# Nanobody mutations against a Balneolaceae DUF11 domain-containing protein

Target sequence (possibly a single domain of the protein): MKHLFFLTVLLLSSAAVVTAQDAAVSSELKAYLITVDENGNENATEVTEVEPGQTIEYRLTYQNNLPEGISDLTPILPIPLEMIYQEGSADPEVSKVSLTQNEQDFQEIPITREVTLQNGEVEEQVVPASEYRRLQWVIPSLQSGESITLSARAKVIEN

Starting nanobody: QVQLQESGGGLVAAGGSLRLSCAASGNIPSFNEMGWYRQAPGKERELVASITEYGLAFYADSVKGRFTISRDNAKNTVYLAMASLKPEDTAVYYCAAEADDGDGESPPDPRGYNYWGQGTQVTVSS

Here is the predicted structure of the unmutated complex.
């Protein structure tokens, strides 16, 4: 009787060890419609659908649920295909971005590339924010129980 | 290898309803965006609706208020509920998804979708 019950408890203990790992750092991404009232004040309203020309602010919240601190947290915000990143809007400032043609290659801004003009001359041009596909932050540390919220804005493309 | 598989297409009378489903199978990445495109004969493929992994939806003007996109991330499945169907909704409907593949096959179209289904026919009779 006790021997059989002890074996059942050991199996339950093994299952319990697996359950904790995915809750260690929680994240939440929300989208807010930004509007300006008649006094020039901005208002933010959480939304689930959007329309062309709207400005959307993303708020990404990370919480460290571990009993210890974590270092070098690297959040990534994908910009939806229907939107263009609003340059300078990230808070805190983004560390790196990736571009349409190389979405895995994160580079510090400003990004430049060589363009061959029609007369054959080569010019360095700054890559516009409309080509940014992913934003990346580096958060040096997040203490036990601490939360951080990152934000950035994008505009829904008119078509 | 990832495969997108549409279902729920068919023939329906004007004013009727259909529900399309698209399930991903194989070595599935995390999809940033899933959606539905359609192509009528002689026309270019157009966006119908798309939805991000956190539930933000985009709709073409022609379907707004009649169609509803949703997704179940646990099942890697996207749905299109179509109501008040019109003959002009007749088309092949394609499921599409966008993911970061690491070594990523760049899409030939700058729209950015890199996974596509085979399509399902929807025919709305007058």
């Amino acid at each position: 009787m006790k021997h059989l019950f002890f074996l059942t408890v050991l199996l339950l203990s093994s299952a319990a060890v697996v359950t904790a790992q995915d809750a260690a750092v929680s994240s939440e991404l929300k989208a807010y419609l930004i509007t300006v009232d008649e006094n020039g004040n901005e208002n933010a309203t959480e939304v689930t659908e959007v329309e062309p020309g709207q400005t959307i602010e993303y708020r990404l919240t990370y919480q460290n649920n571990l009993p210890e601190g974590i270092s070098d947290l690297t959040p990534i915000l994908p910009i939806p295909l229907e939107m263009i990143y609003q340059e300078g809007s990230a808070d805190p400032e983004v560390s790196k971005v990736s571009l349409t043609q190389n979405e895995q290659d994160f580079q510090e801004i400003p990004i430049t590339r060589e363009v061959t003009l029609q007369n054959g001359e080569v010019e360095e041009q700054v890559v516009p924010a409309s080509e940014y596909r992913r934003l990346q932050w580096v958060i040096p540390s997040l203490q036990s129980g601490e939360s951080i919220t990152l934000s950035a804005r994008a505009k829904v493309i008119e078509n | 290898q990832v495969q997108l598989q549409e279902s729920g297409g068919g023939l329906v009378a004007a004013g009727g309803s259909l529900r399309l489903s698209c399930a991903a199978s194989g070595n599935i990445p995390s999809f940033n965006e899933m959606g539905w495109y359609r192509q009528a004969p002689g026309k270019e493929r157009e966006l119908v609706a798309s939805i991000t992994e956190y539930g933000l939806a985009f709709y073409a003007d022609s379907v707004k208020g009649r169609f509803t996109i949703s997704r179940d991330n646990a099942k890697n499945t996207v749905y299109l509920a179509m109501a008040s169907l019109k003959p002009e909704d007749t088309a092949v409907y394609y499921c599409a998804a966008e993911a970061d593949d690491g070594d990523g096959e760049s899409p030939p179209d700058p729209r950015g979708y890199n996974y596509w289904g085979q399509g399902t026919q929807v025919t709305v009779s007058s």

The starting binder lay across the target's P80–M83 segment and neighboring strands. Its CDR2 covered a largely hydrophobic surface including target L29, A31, V50 and Y58. CDR1 and CDR3 met at target L81, and CDR3 also reached target Q104 and R134.

All structures were modeled, so every binding effect described here is a prediction rather than a measurement. Numbering is sequential along each chain, not by an antibody scheme. Each variant was built on the baseline, the best design up to that point.

## Y to L at position 54, F to K at position 58, D to N at position 100

In CDR2, Y54 contacted target L29 and hydrogen-bonded to target Y58, while F58 sat against target V50, P80, E82, M83 and V156. In CDR3, D100 bonded to target Q104 and formed a salt bridge with target R134.

The mutations severely compromised predicted affinity and were discarded. No reliable complex emerged. Placing lysine in a mostly nonpolar patch and neutralizing a salt-bridging carboxylate were both plausible causes.

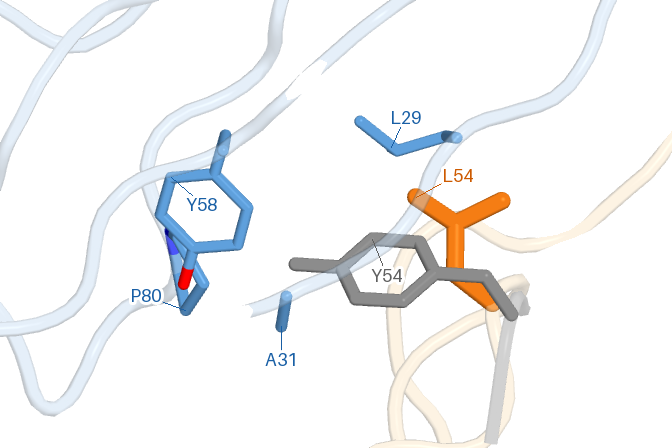
Y to L at position 54, overlaid on the earlier pose near target L29, Y58 and P80, with the old side chain gray, the new one orange and target residues blue. Throughout, dashed lines are the polar contacts of just the one model drawn; only those that persist from model to model count as bonds in the text.

## E to I at position 53, G to P at position 102, S to R at position 106

Neither E53 in CDR2 nor G102 and S106 in CDR3 touched the target consistently.

In the model, the mutations appeared to enhance binding, and this variant became the baseline. The pose shifted: I53 met target A15, P102 grazed target N102 and Q104, and R106 found no lasting partner. Binder E98 moved away from like-charged target E103 and, along with G112, engaged target Q101. Reduced repulsion or a stiffer loop may have helped, but no mutation was isolated.

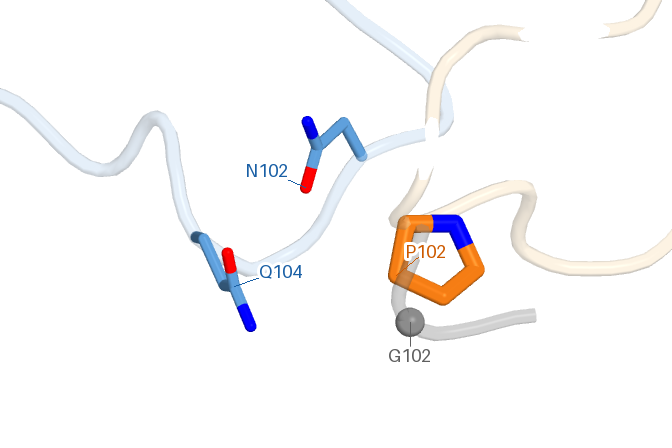
G to P at position 102, with target N102 and Q104.

## L to W at position 56, Y to R at position 113

L56 in CDR2 nestled among target A31, V47–V50 and Y58. Y113 in CDR3 touched target L81 and hydrogen-bonded to target E82.

Computationally, this binder bound far less favorably than the baseline, which was retained. Its placement was uncertain. Tryptophan may have overfilled the leucine's space, or arginine may have suited target L81 poorly.

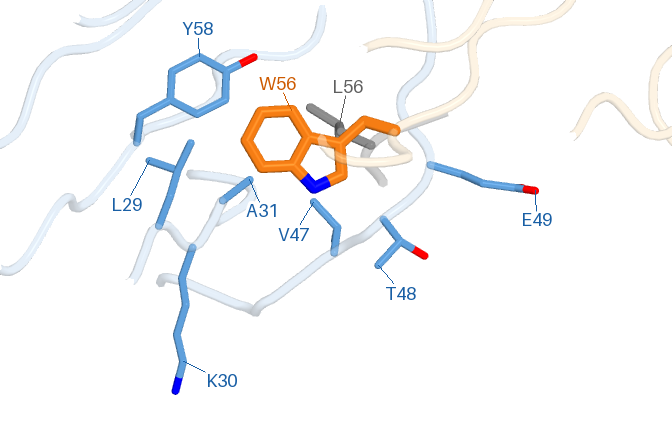
L to W at position 56, with target A31, V47, T48, E49 and Y58.

## P to L at position 107, G to E at position 112

Within CDR3, P107 had no persistent contact, and the G112 backbone hydrogen-bonded to target Q101.

For this binder, the mutations helped predicted binding, and both were carried forward. L107 only brushed target Q101, and E112 kept the backbone bond. Their neighbors gained more: P110 bonded to target Q101, and R111 to the backbone of target L81 and M83. The benefit probably came from repositioning the loop.

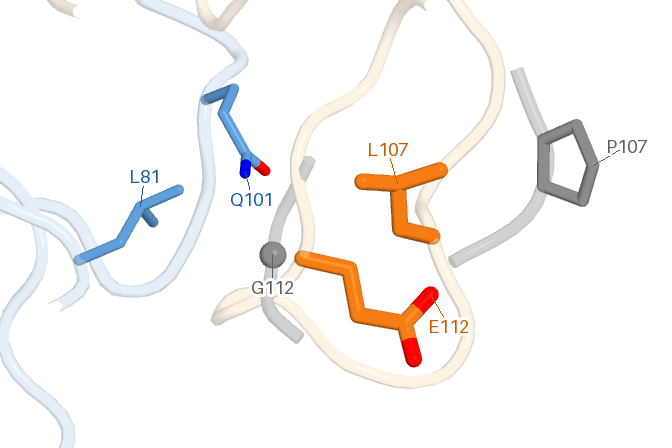
G to E at position 112 and P to L at position 107, with target L81 and Q101.

## S to T at position 50, L to M at position 56, R to G at position 111

In CDR2, S50 hydrogen-bonded to target E82, and L56 filled the patch around target A31. In CDR3, R111 bonded to the backbone of target L81, M83 and S130 and lay against like-charged target R133.

With these mutations, binding was expected to fall sharply, and the baseline stood. No dependable pose was found. Glycine could not supply arginine's side-chain bonds, and the subtler CDR2 changes may also have disturbed a close fit.

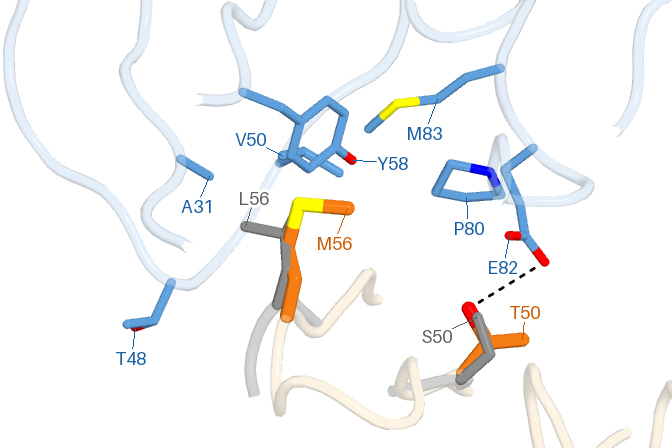
L to M at position 56 and S to T at position 50, with target A31, V50, Y58 and E82.

## S to R at position 30, L to F at position 107

S30 in CDR1 had no regular partner, and L107 in CDR3 skimmed target Q101.

The binder ended up with about the same predicted binding, and neither mutation was kept. R30 stayed unengaged and F107 marginal, which probably explained the tolerance. Binder D101 gained a backbone bond with target E103, while E33 lost its packing against target L81.

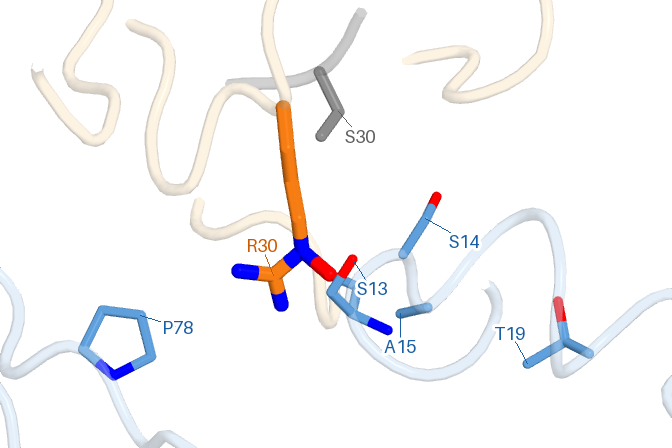
S to R at position 30, with target S13, A15 and P78.

## S to P at position 30, N to D at position 114

S30 again started without a partner, while N114 in CDR3 lightly touched target Q101.

The mutations greatly reduced predicted affinity and were dropped. Their own contacts were unchanged, though binder E98 switched its salt bridge from target R134 to R133. The contacts did not account for so large a loss. Proline may have strained CDR1, or the added charge may have unsettled CDR3.

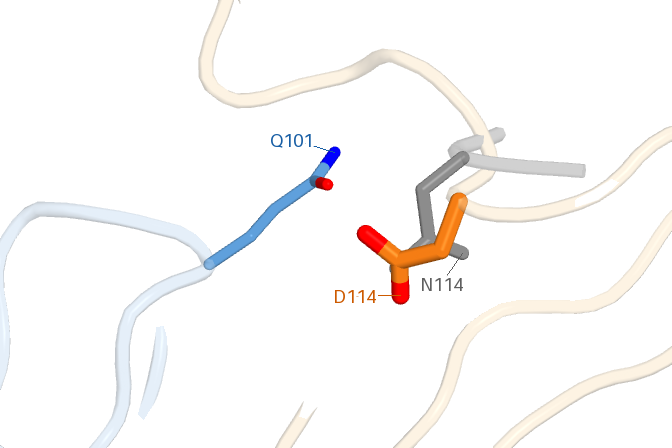
N to D at position 114, with target Q101.

## Y to F at position 54, P to F at position 110

Y54 in CDR2 now rested on target L29. P110 in CDR3 lay against target R133, with its backbone bonded to target Q101.

The modeled pair appeared to impair binding and was set aside. F54 kept the L29 contact. F110 touched target E131 and R133 but lacked the Q101 bond, suggesting that proline had held a useful loop shape. The lost tyrosine hydroxyl could also have mattered.

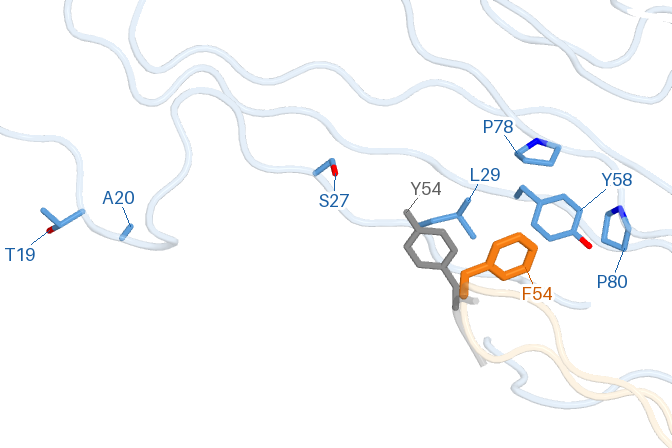
Y to F at position 54, with target L29, Y58 and P80.

## D to E at position 100, L to F at position 107

In CDR3, D100 paired with target R134 close to acidic target E103, and L107 grazed target Q101.

Computationally, this variant bound less favorably, leaving the baseline in place. E100 kept the salt bridge, touched target N102 and E103, and bonded to the E103 backbone. Since F107 had been tolerated earlier, the longer acid was the likelier cause, perhaps by crowding a like charge.

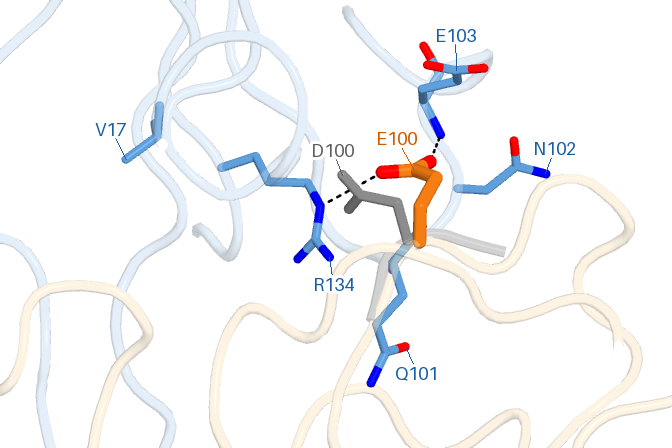
D to E at position 100, with target N102, E103 and R134.

## G to V at position 104, R to K at position 106

Both CDR3 residues were peripheral, G104 brushing target N102 and R106 brushing target T100 and D105.

These mutations were binding-neutral in the prediction and were not adopted. V104 kept its faint contact, K106 had none that lasted, and binder E33 stopped packing against target L81. Neither replaced residue seemed to have contributed much.

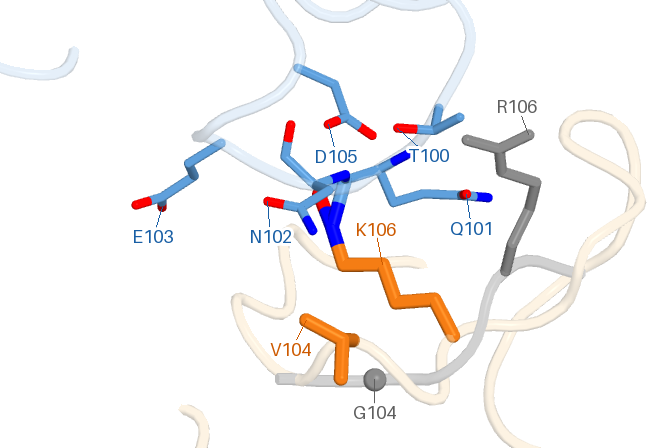
R to K at position 106 and G to V at position 104, with target T100, N102 and D105.

## Y to V at position 54, P to Y at position 110

Y54 touched target L29, and P110 engaged target Q101 and R133.

Binding was expected to decrease with this pair, so the baseline remained. V54 still reached L29, but binder F58 lost target P80. Y110 contacted target E131 and R133, exchanging the Q101 backbone bond for one to R133. An aromatic residue at 110 had again displaced that bond, although its effect could not be separated from the change at 54.

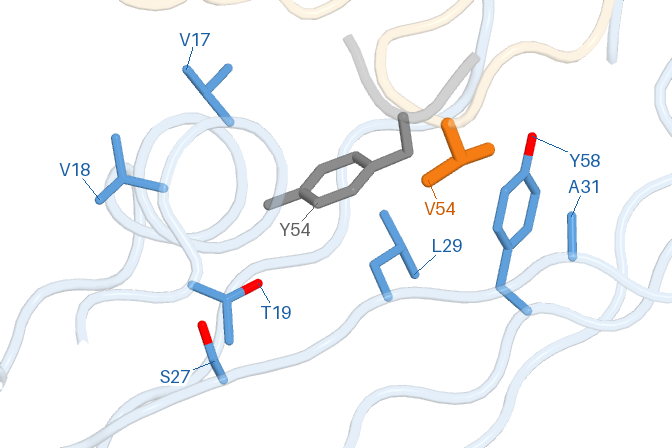
Y to V at position 54, with target L29, A31 and Y58.

## R to G at position 111, E to S at position 112

In CDR3, R111 bonded to the backbone of target L81, M83 and S130, and the E112 backbone to target Q101.

The binder ended up with weaker predicted binding and was not taken further. S112 preserved its bond, whereas G111 retained only glancing contacts, so losing arginine was the probable cause. This milder loss suggested that the mutations at 50 or 56 had contributed to the earlier collapse involving G111.

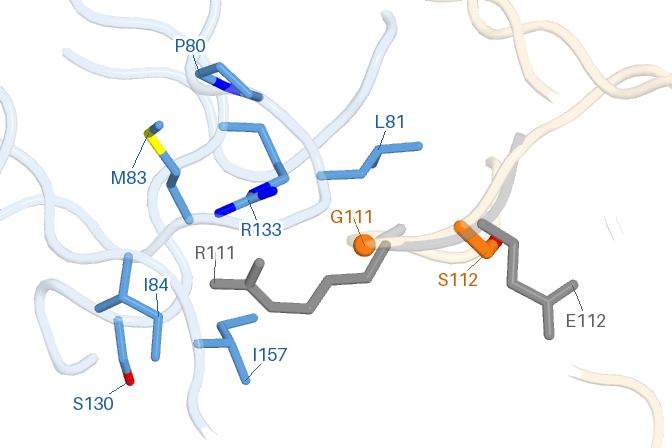
R to G at position 111 and E to S at position 112, with target L81, M83, S130 and R133.

## E to Y at position 33, P to L at position 110, N to Y at position 114

E33 in CDR1 touched target L81 and bonded to its backbone, despite nearby target E82. In CDR3, P110 engaged target Q101 and R133, and N114 grazed Q101.

The mutations badly compromised predicted affinity and were discarded. The complex could not be modeled with confidence. Tyrosine at 33 may have broken the backbone bond and crowded L81, but all three replacements added bulk.

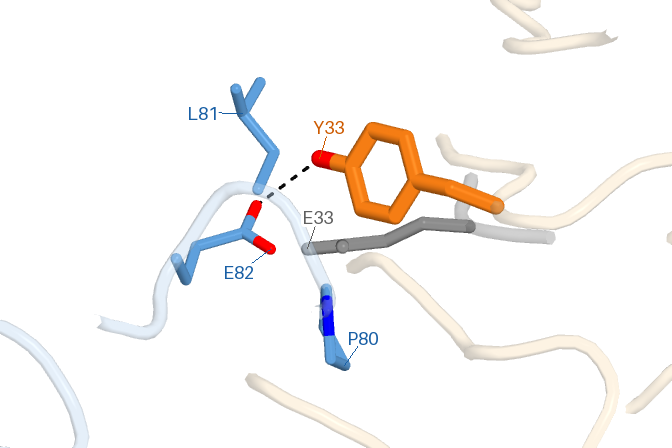
E to Y at position 33, with target P80, L81 and E82.

## R to S at position 106, Y to P at position 113

In CDR3, R106 skimmed target T100 and D105, while Y113 touched target L81 and bonded to target E82.

This modeled pair appeared to enhance binding and became the baseline. S106, the original residue, settled against T100, and P113 kept the L81 contact without the E82 bond. Binder E112 lost its bond to target Q101, but E98 gained one, G104 bonded to target N102, and R111 reached target I157. The smaller side chains may have let CDR3 seat more closely.

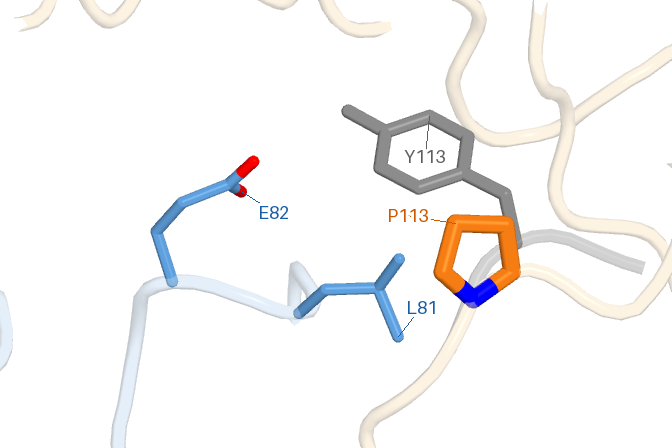
Y to P at position 113, with target L81 and E82.

## E to D at position 98, P to F at position 113

In CDR3, E98 lay against target L81 and Q101, bonding to Q101 and pairing with target R134. P113 also touched L81.

Computationally, this variant bound less favorably and was not kept. D98 added a salt bridge to target R133 but lost its packing, while F113 still met L81. Binder E112 regained its Q101 bond, but P110 lost its own, and E33 and R111 lost packing against target L81 and I157, respectively. The shorter acid, the larger ring or both may have loosened the fit.

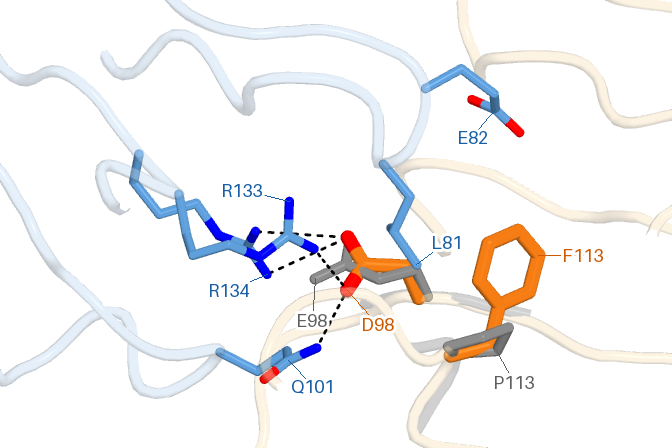
E to D at position 98 and P to F at position 113, with target L81, Q101, R133 and R134.

## The final design and the target's preferences

The best design differed from the start by I53, P102, L107, E112 and P113. It was predicted to bind far better, with a confidently modeled interface.

Final sequence: QVQLQESGGGLVAAGGSLRLSCAASGNIPSFNEMGWYRQAPGKERELVASITIYGLAFYADSVKGRFTISRDNAKNTVYLAMASLKPEDTAVYYCAAEADDPDGESLPDPREPNYWGQGTQVTVSS

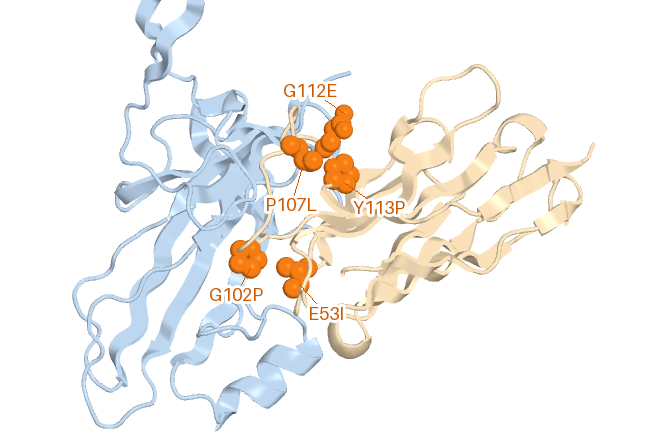
The final complex, with the target pale blue, the binder pale orange and side chains differing from the start as orange spheres.

The predictions favored keeping the hydrophobic CDR2 face: Y54 on target L29, L56 near target A31 and Y58, and F58 against target V50, P80 and M83, with the A57 backbone paired to target T48 and V50. Around target L81 and E82, they favored E33 and small, polar S50 for hydrogen bonding, and compact P113 for packing.

In CDR3, the models preferred acids of particular lengths, E98 and D100, facing target R134. They also favored P110, whose backbone bonded to target Q101, and R111, which reached the target backbone. Positions 104, 106 and 107 appeared more tolerant.

Because mutations came in groups, these preferences remained inferences. The predictions argued against extra bulk at 33, 56 or 110, positive charge at 58 or 113, removing the side chain at 111, and combining proline at 30 with aspartate at 114.